# Side-chain replacements in a nanobody against N-formylglutamate amidohydrolase

A loop proline, ringed by aromatic side chains of the starting nanobody, was the most distinctive residue of this site on N-formylglutamate amidohydrolase from Hyphomicrobiales. All structures and outcomes described here came from computed predictions, not from measurements of affinity.

Target sequence: MTSPLRTSSIGLLTGGDPPPVGLHNGEASSPFLIICDHAGNAVPAALAGLGLPQSELDRHIGVDIGILGVSKGLSDHLQAPLIFQRYSRLVAECNRRLDSPSFMTPISDGTLVPANQDPAADDRQARIREIVEPYHAEISGRIDHRLAAGLPLILVSMHSFTPSLRAAPAPRPWHIGLCYHHNRHFSDLVLDELAHQRDLVIGRNEPYGVNMAEDYSVPVHGEERRLPYVEFEIRQDLIADASGQAAWAERLAPVLSAAHARLAMESGR

Starting nanobody: EVQLVESGGGLVQAGGSLRLSCVASGISIEGHSLAWYRQPPGNERDWVATIYEEITLYADSVKGRFTVSRDNAKNTLYLQMNSLEPEDTATYYCWDFDDRIWGQGTLVTVSS

Modelled complex:
């Protein structure tokens, strides 16, 4: 029996790797908490780019293009904390349940992910422990703190989507989608406010809805906790540069503020 | 209303063969990444095979015995299972990576 004497590993993330959890306006006091599950496309150095060229990691399969810039702008306008994930969704999908086939997907929109073809159990556990758990722990901790203090909280989940997929190349007409499931009242208030903007094609559960069986962030942090929430999907061509990102943050901030004011009047009796 | 519906499961003797089908409705599977998974009784769900266009991938435990294929005109994913062993006993599910949906499953029992 041959022992692999020289294969012992240190932790997955090392000193050259960025921390998984990013904060923007982390000490801000606001009823809004903004989260961004697909903010970055970092890959731990130990995983060697997942065996992918940088061009694939830069595609929508690796990151929600432009959404971090929108989220930071929105955080600034609302004076609301933003929590974001720096590692690519291809490394570990923070918006999937651990038992989802898409948690460490072997294929995404026509691209095979070599590092995810039959990964070792200790590799999987390291990604969970070092990347996924810290992100959701930060979110849970912030929610717990607000609720324990008797303070209101509204969860805002920020995503972007590609105008077209390799798998389904038909153009996607929506400029922005809202994604929701059972606890949809705040999303409905946001939809009402967005409807005043005549230039928008708005999707209701487009391009995606909330999948309670496979998704994590809204199901766990929003639905199961019975919090008001909204999840946005902005089409990526509209936020490809800083100008578009700033414009969408400016567009959404007053919408969220108005929807919040309506919600507060309902509960402020 | 998007659905995946598996069929073709049943009781088979060791060494036998079965062909599973997964019919999609409400969507076209053309261009999609599709997979088979199985859940043995009392165990976690295990990956079996993936297909995207001409690319096929298999778990080590089934290589050489199982073949995944698709027929886009029939909107159907297949799993041909040969040289079946009692350890292949499981509920078999199809999965669509693009639409993120599961089928309802079809039971395969391999008796010795």
């Amino acid at each position: 029996m041959t022992s692999p004497l020289r294969t012992s590993s240190i932790g997955l993330l090392t000193g050259g790797d960025p921390p998984p959890v990013g904060l923007h306006n982390g000490e801000a006091s606001s009823p809004f908490l903004i989260i961004c599950d697909h903010a970055g496309n970092a890959v731990p150095a130990a995983l060697a780019g997942l065996g992918l060229p940088q061009s694939e990691l830069d595609r929508h399969i690796g990151v929600d293009i432009g959404i971090l810039g929108v989220s930071k702008g929105l955080s600034d306008h609302l004076q609301a904390p933003l929590i974001f994930q720096r590692y690519s969704r291809l490394v570990a999908e923070c918006n999937r349940r651990l038992d989802s086939p898409s948690f460490m997907t072997p294929i995404s929109d026509g691209t095979l992910v070599p590092a995810n073809q039959d990964p070792a159990a200790d590799d999987r556990q390291a990604r969970i422990r070092e990347i996924v758990e810290p992100y959701h722990a930060e979110i849970s901790g912030r929610i717990d703190h607000r609720l324990a203090a008797g303070l209101p909280l509204i969860l805002v989940s920020m995503h972007s989507f590609t105008p077209s997929l390799r798998a389904a190349p038909a153009p996607r007409p929506w400029h922005i989608g809202l994604c929701y499931h059972h606890n949809r009242h705040f999303s409905d208030l946001v939809l009402d406010e967005l409807a005043h903007q005549r230039d928008l094609v708005i999707g209701r559960n487009e391009p995606y809805g909330v999948n309670m069986a496979e998704d994590y962030s809204v199901p766990v942090h929003g639905e199961e906790r019975r919090l008001p929430y909204v999840e946005f999907e902005i089409r990526q061509d509209l936020i490809a540069d800083a100008s578009g990102q700033a414009a969408w943050a400016e567009r959404l901030a007053p919408v969220l503020s108005a929807a919040h004011a309506r919600l507060a009047m309902e509960s402020g009796r | 209303e998007v659905q995946l519906v598996e069929s073709g499961g049943g009781l088979v003797q060791a060494g036998g063969s079965l062909r599973l089908s997964c019919v999609a409705s409400g969507i076209s599977i053309e261009g999609h990444s599709l997979a088979w998974y199985r859940q043995p009784p009392g165990n976690e769900r295990d990956w079996v095979a993936t297909i995207y266009e001409e690319i096929t991938l298999y778990a080590d435990s089934v290589k050489g015995r199982f073949t995944v294929s698709r027929d886009n005109a029939k909107n159907t994913l297949y799993l041909q299972m040969n040289s079946l062993e009692p350890e292949d006993t499981a509920t078999y599910y199809c999965w669509d990576f693009d639409d993120r949906i599961w089928g309802q499953g079809t039971l395969v029992t391999v008796s010795s």

Residues were numbered sequentially along each chain, without an antibody numbering scheme. The proline, target P101, lay against binder Y37, W95, F97 and W102. Target I107 met binder S33, Y52 and F97, while target D215 formed a salt bridge with binder R100. Each variant was built from and compared with the reference, the best design up to that point.

## D98F

The CDR3 replacement D98F gave a large predicted loss. Binder D98 had lain near the like charge of target D109, so removing the carboxylate might have relieved repulsion. With phenylalanine, however, the nanobody could not be placed reliably, which the original contacts did not explain.

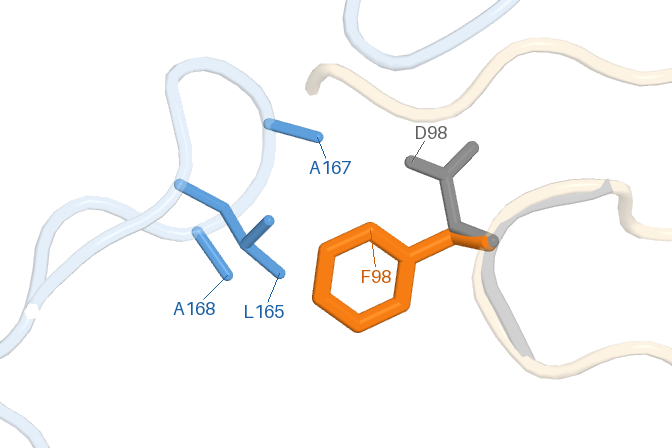
D98F overlaid on the reference pose, with the old side chain in gray, the new one in orange and target L165, A167 and A168 in blue. Here and below, any dashes link polar atoms that lie close in one sampled model; some don't hold up in repeat predictions, and the text doesn't count them.

## I55D

I55D, in CDR2, was strongly disfavored by the calculation. The isoleucine had rested against target L112, whereas the aspartate variant had no dependable binding geometry. A carboxylate is costly to strip of water and was probably a poor partner for leucine.

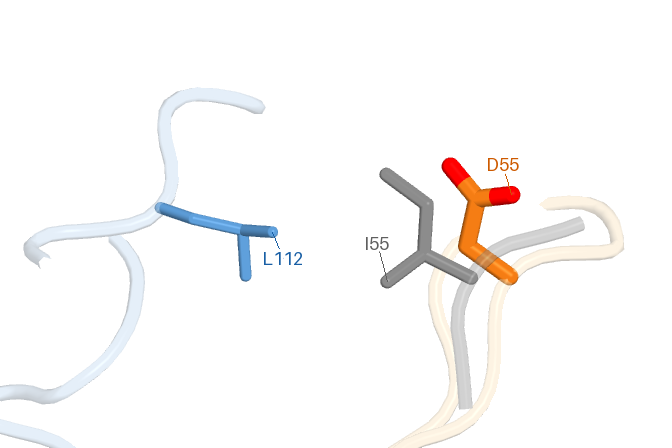
I55D beside target L112.

## L57I/F97Y

Combining L57I in CDR2 with F97Y in CDR3 left predicted affinity essentially unchanged, and neither was kept. Binder L57 had grazed target L112 and Q117, and isoleucine sat more firmly against Q117. Tyrosine preserved the phenylalanine's contacts with target P101, P106 and I107. The replacements may have been individually neutral or may have offset each other.

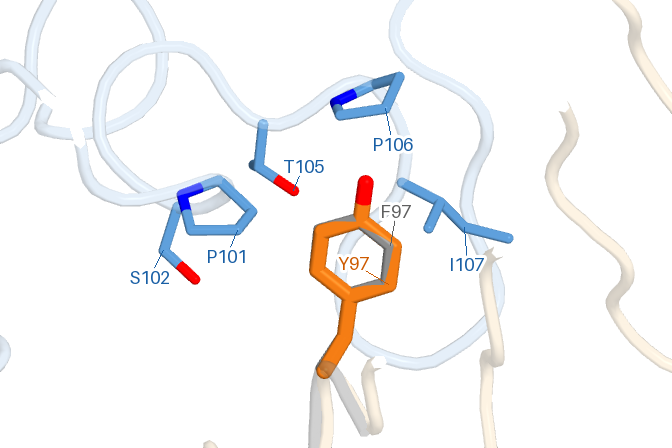
F97Y among target P101, S102, T105, P106 and I107.

## G31I

The calculation was indifferent to G31I in CDR1, so the starting design remained the reference. Isoleucine turned the glycine's marginal contact with target A167 into nonpolar packing, but this apparently added little.

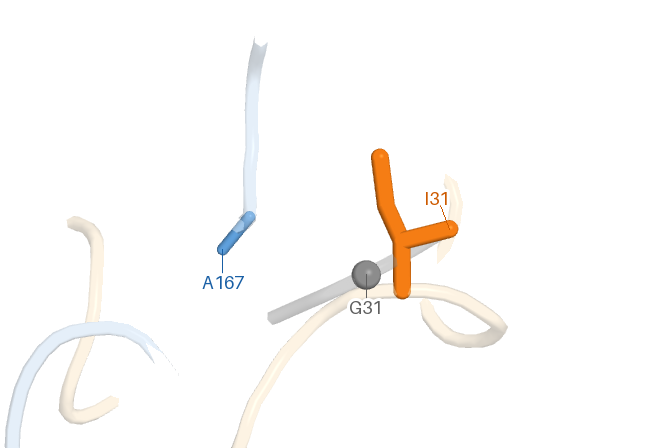
G31I next to target A167.

## T50I

T50I, in CDR2, was predicted to boost binding greatly and became the reference. Threonine had scarcely reached target I107, whereas isoleucine lay against both P106 and I107. Exchanging a hydroxyl for a larger hydrocarbon group plausibly improved the fit to this nonpolar patch. Elsewhere, binder L57 and framework W47 settled against target Q117, with W47 also hydrogen bonding to its backbone.

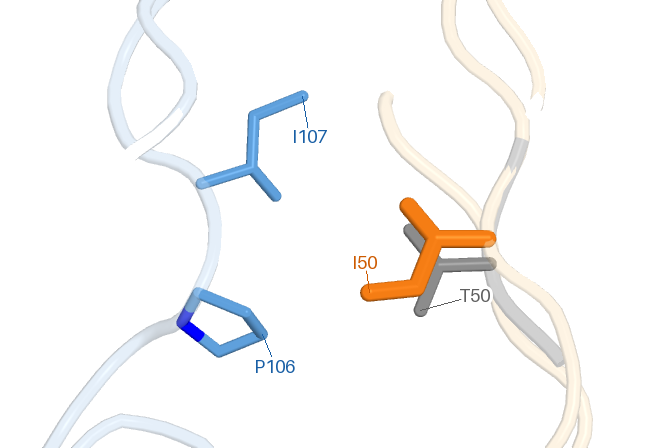
T50I with target P106 and I107.

## L57F/F97H

Predicted affinity decreased sharply with L57F/F97H, and the nanobody adopted a different pose. Binder residue 57 left target Q117 for P171 and P173. Binder residue 97 left target P101, P106 and I107 to lie against W174 and hydrogen bond to the P207 backbone. The more polar histidine may have suited the original patch poorly, but its effect could not be separated from that of L57F.

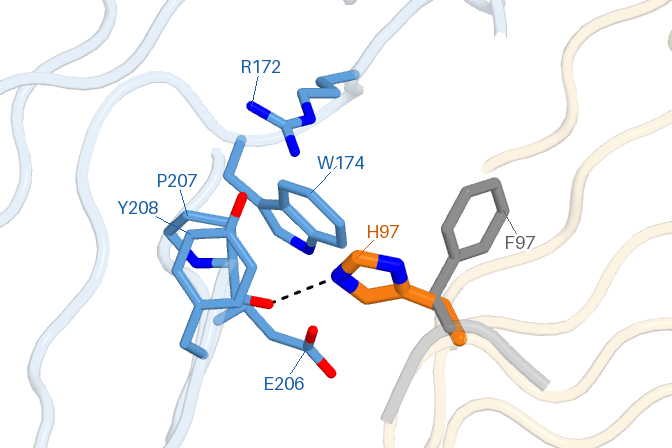
F97H, with the reference laid onto the variant's pose, near target R172, W174, E206, P207 and Y208.

## E30M/Y52W

E30M in CDR1 and Y52W in CDR2 together produced a large predicted gain, and both joined T50I in the reference. Binder residue 30 made no persistent target contact in either form. Binder Y52 had lain on target I107 and G110, while the broader tryptophan spanned G110, R166 and A167.

Binder E53 also gained packing against target A167, and binder R100 gained a hydrogen bond to the target G209 backbone. R100 no longer pressed against target R96, although the charges stayed close, and binder D60 no longer lay near target D118. These contacts suggested tryptophan as the likelier contributor, but the paired change did not establish this.

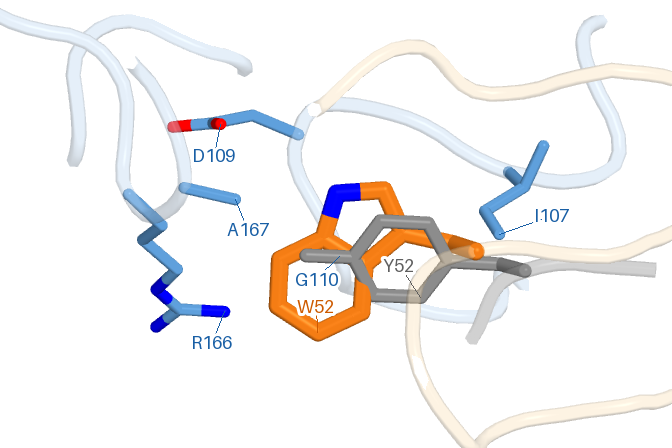
Y52W amid target I107, D109, G110, R166 and A167.

## W52T

W52T was predicted to destabilize the complex severely. Threonine only brushed target I107 and gave up the tryptophan's contacts with G110, R166 and A167. Binder E53 also lost its packing with target A167, as did binder F97 with target P101. Because M30 remained in the binder, this variant isolated position 52 and suggested that a broad ring there supported neighboring contacts as well as its own.

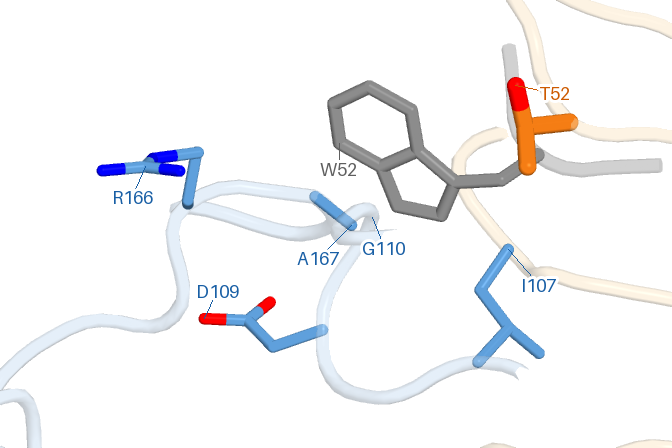
W52T alongside target I107, D109, G110, R166 and A167.

## I50G/L57I

A large predicted loss followed the CDR2 pair I50G/L57I. In the reference, I50 had covered target P106 and I107, and L57 had met target L112 and Q117; the variant yielded no credible pose. Glycine removes the side chain and loosens the backbone, making it the likelier cause, especially as L57I had been tolerated in an earlier pairing.

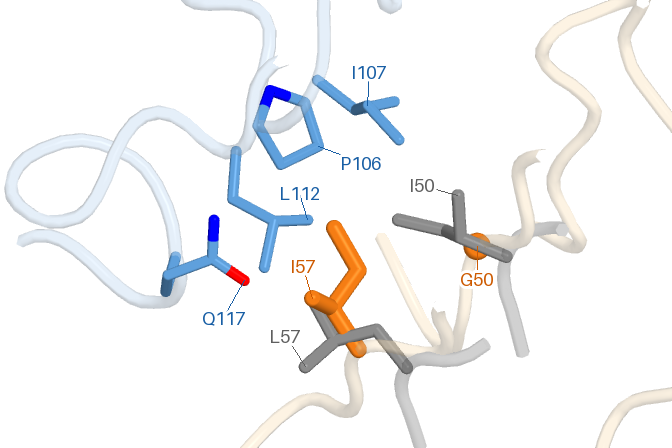
I50G and L57I with target P106, I107, L112 and Q117.

## E53Y

The calculation strongly disfavored E53Y in CDR2. The glutamate's packing against target A167 gave way to a hydrogen bond with that residue's backbone. Meanwhile, binder D60 again approached target D118, and binder R100 pressed back against target R96. These like-charge encounters may have outweighed the new bond.

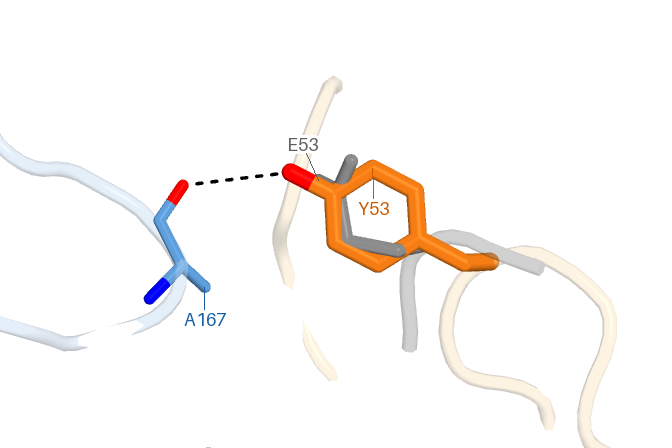
E53Y beside target A167.

## S33V/R100Y

S33V in CDR1 with R100Y in CDR3 was predicted to diminish binding greatly. Binder S33 had rested on target I107. Binder R100 had formed the salt bridge with target D215, packed against E214 and made backbone-mediated hydrogen bonds with G209 and N211. No reliable complex emerged for the variant. Tyrosine could not supply the positive charge, and branched valine may have crowded I107, so either replacement could have been responsible.

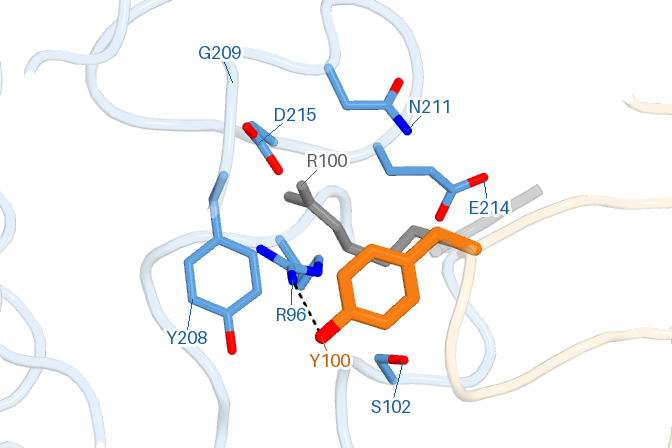
R100Y among target R96, S102, Y208, G209, N211, E214 and D215.

## F97Y

Predicted affinity decreased with F97Y alone. The ring still lay against target P101, P106 and I107, so the contacts offered no direct explanation. The hydroxyl may have carried a desolvation cost that was masked earlier by L57I or by the different reference.

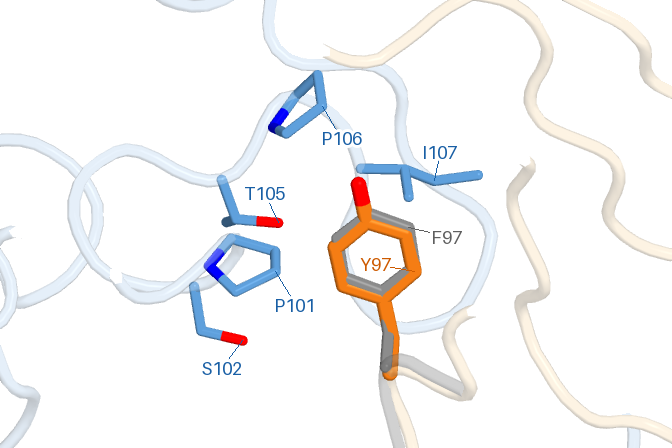
F97Y beside target P101, S102, T105, P106 and I107.

## L57I/F97L

L57I/F97L brought a large predicted loss. Binder L57 had contacted target L112 and Q117, and binder F97 had covered target P101, P106 and I107, but the variant's placement was uncertain. Leucine is hydrophobic yet lacks the flat aromatic face that suits proline rings, a plausible cause that this pairing did not isolate.

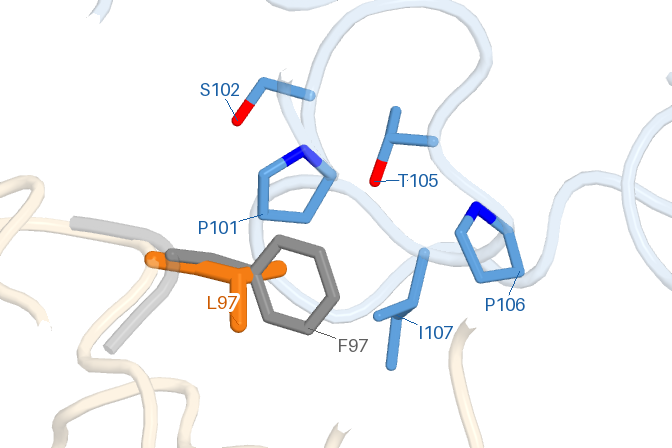
F97L near target P101, S102, T105, P106 and I107.

## F97W

F97W was heavily disfavored by the calculation. Where phenylalanine had fitted against target P101, P106 and I107, tryptophan gave no trustworthy arrangement. Aromatic character was apparently insufficient, perhaps because the indole was too large for the space.

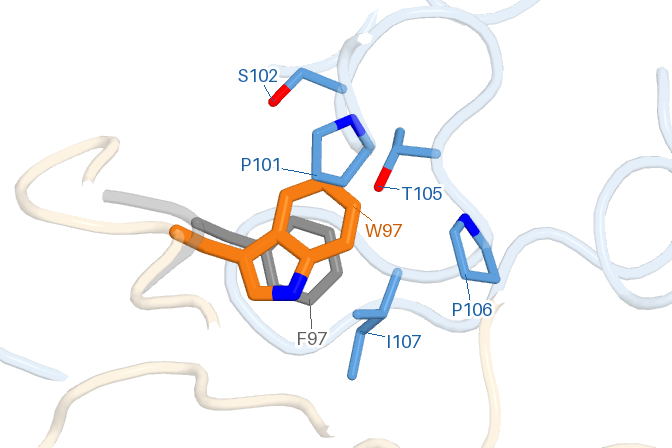
F97W with target P101, S102, T105, P106 and I107.

## F97Y/D98I

The adjacent CDR3 replacements F97Y/D98I were predicted to destabilize the complex greatly. Tyrosine retained target P101 and I107 but lost P106. Binder D98 had skimmed target L165 and Y208, and isoleucine merely grazed A167. Binder E53 lost its packing with A167, binder D60 neared target D118, and binder R100 again pressed against target R96. The loss exceeded that of F97Y alone, suggesting, as D98F had, that position 98 was poorly suited to hydrophobic side chains.

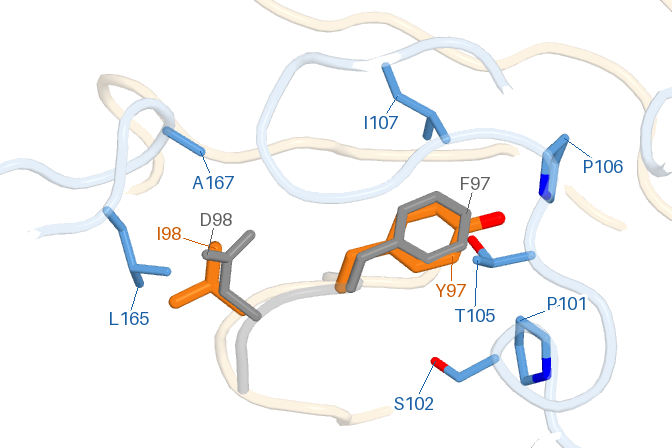
F97Y and D98I with target P101, P106, I107, L165 and A167.

## E30M/T50I/Y52W and the preferences of the site

The best design overall carried E30M/T50I/Y52W, with a confidently modelled interface and a large predicted gain over the start.

Final nanobody: EVQLVESGGGLVQAGGSLRLSCVASGISIMGHSLAWYRQPPGNERDWVAIIWEEITLYADSVKGRFTVSRDNAKNTLYLQMNSLEPEDTATYYCWDFDDRIWGQGTLVTVSS

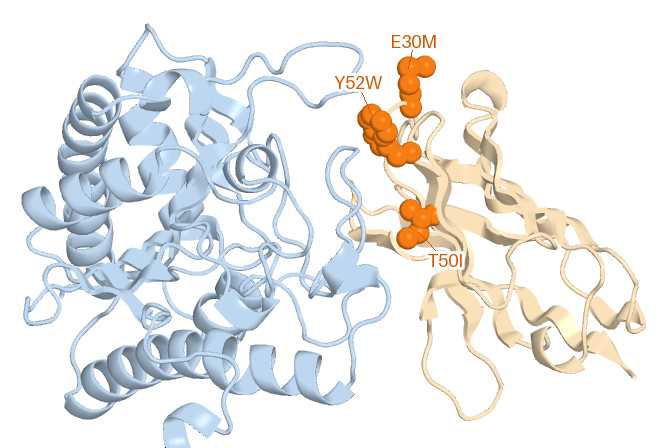
The whole final complex, with the target in pale blue, the binder in pale orange and the E30M, T50I and Y52W side chains as orange spheres.

The predictions favored closely fitted nonpolar cover for target P101, P106 and I107, supplied by isoleucine at binder position 50 and phenylalanine at 97, alongside S33, Y37, W95 and W102. They also favored a broad tryptophan at 52 across target G110, R166 and A167, and aliphatic side chains at 55 and 57 against target L112. Polar contacts completed the modelled interface: binder R100 with target D215, W102 with target E214, and W47 with target Q117, although none was tested in isolation.

The calculation disfavored aspartate at binder position 55, threonine at 52, tyrosine at 53 and hydrophobic replacements at 98, and no variant that altered F97 improved on its reference. Added bulk was therefore not enough: the predictions favored side chains whose size, shape and polarity matched the patch they faced.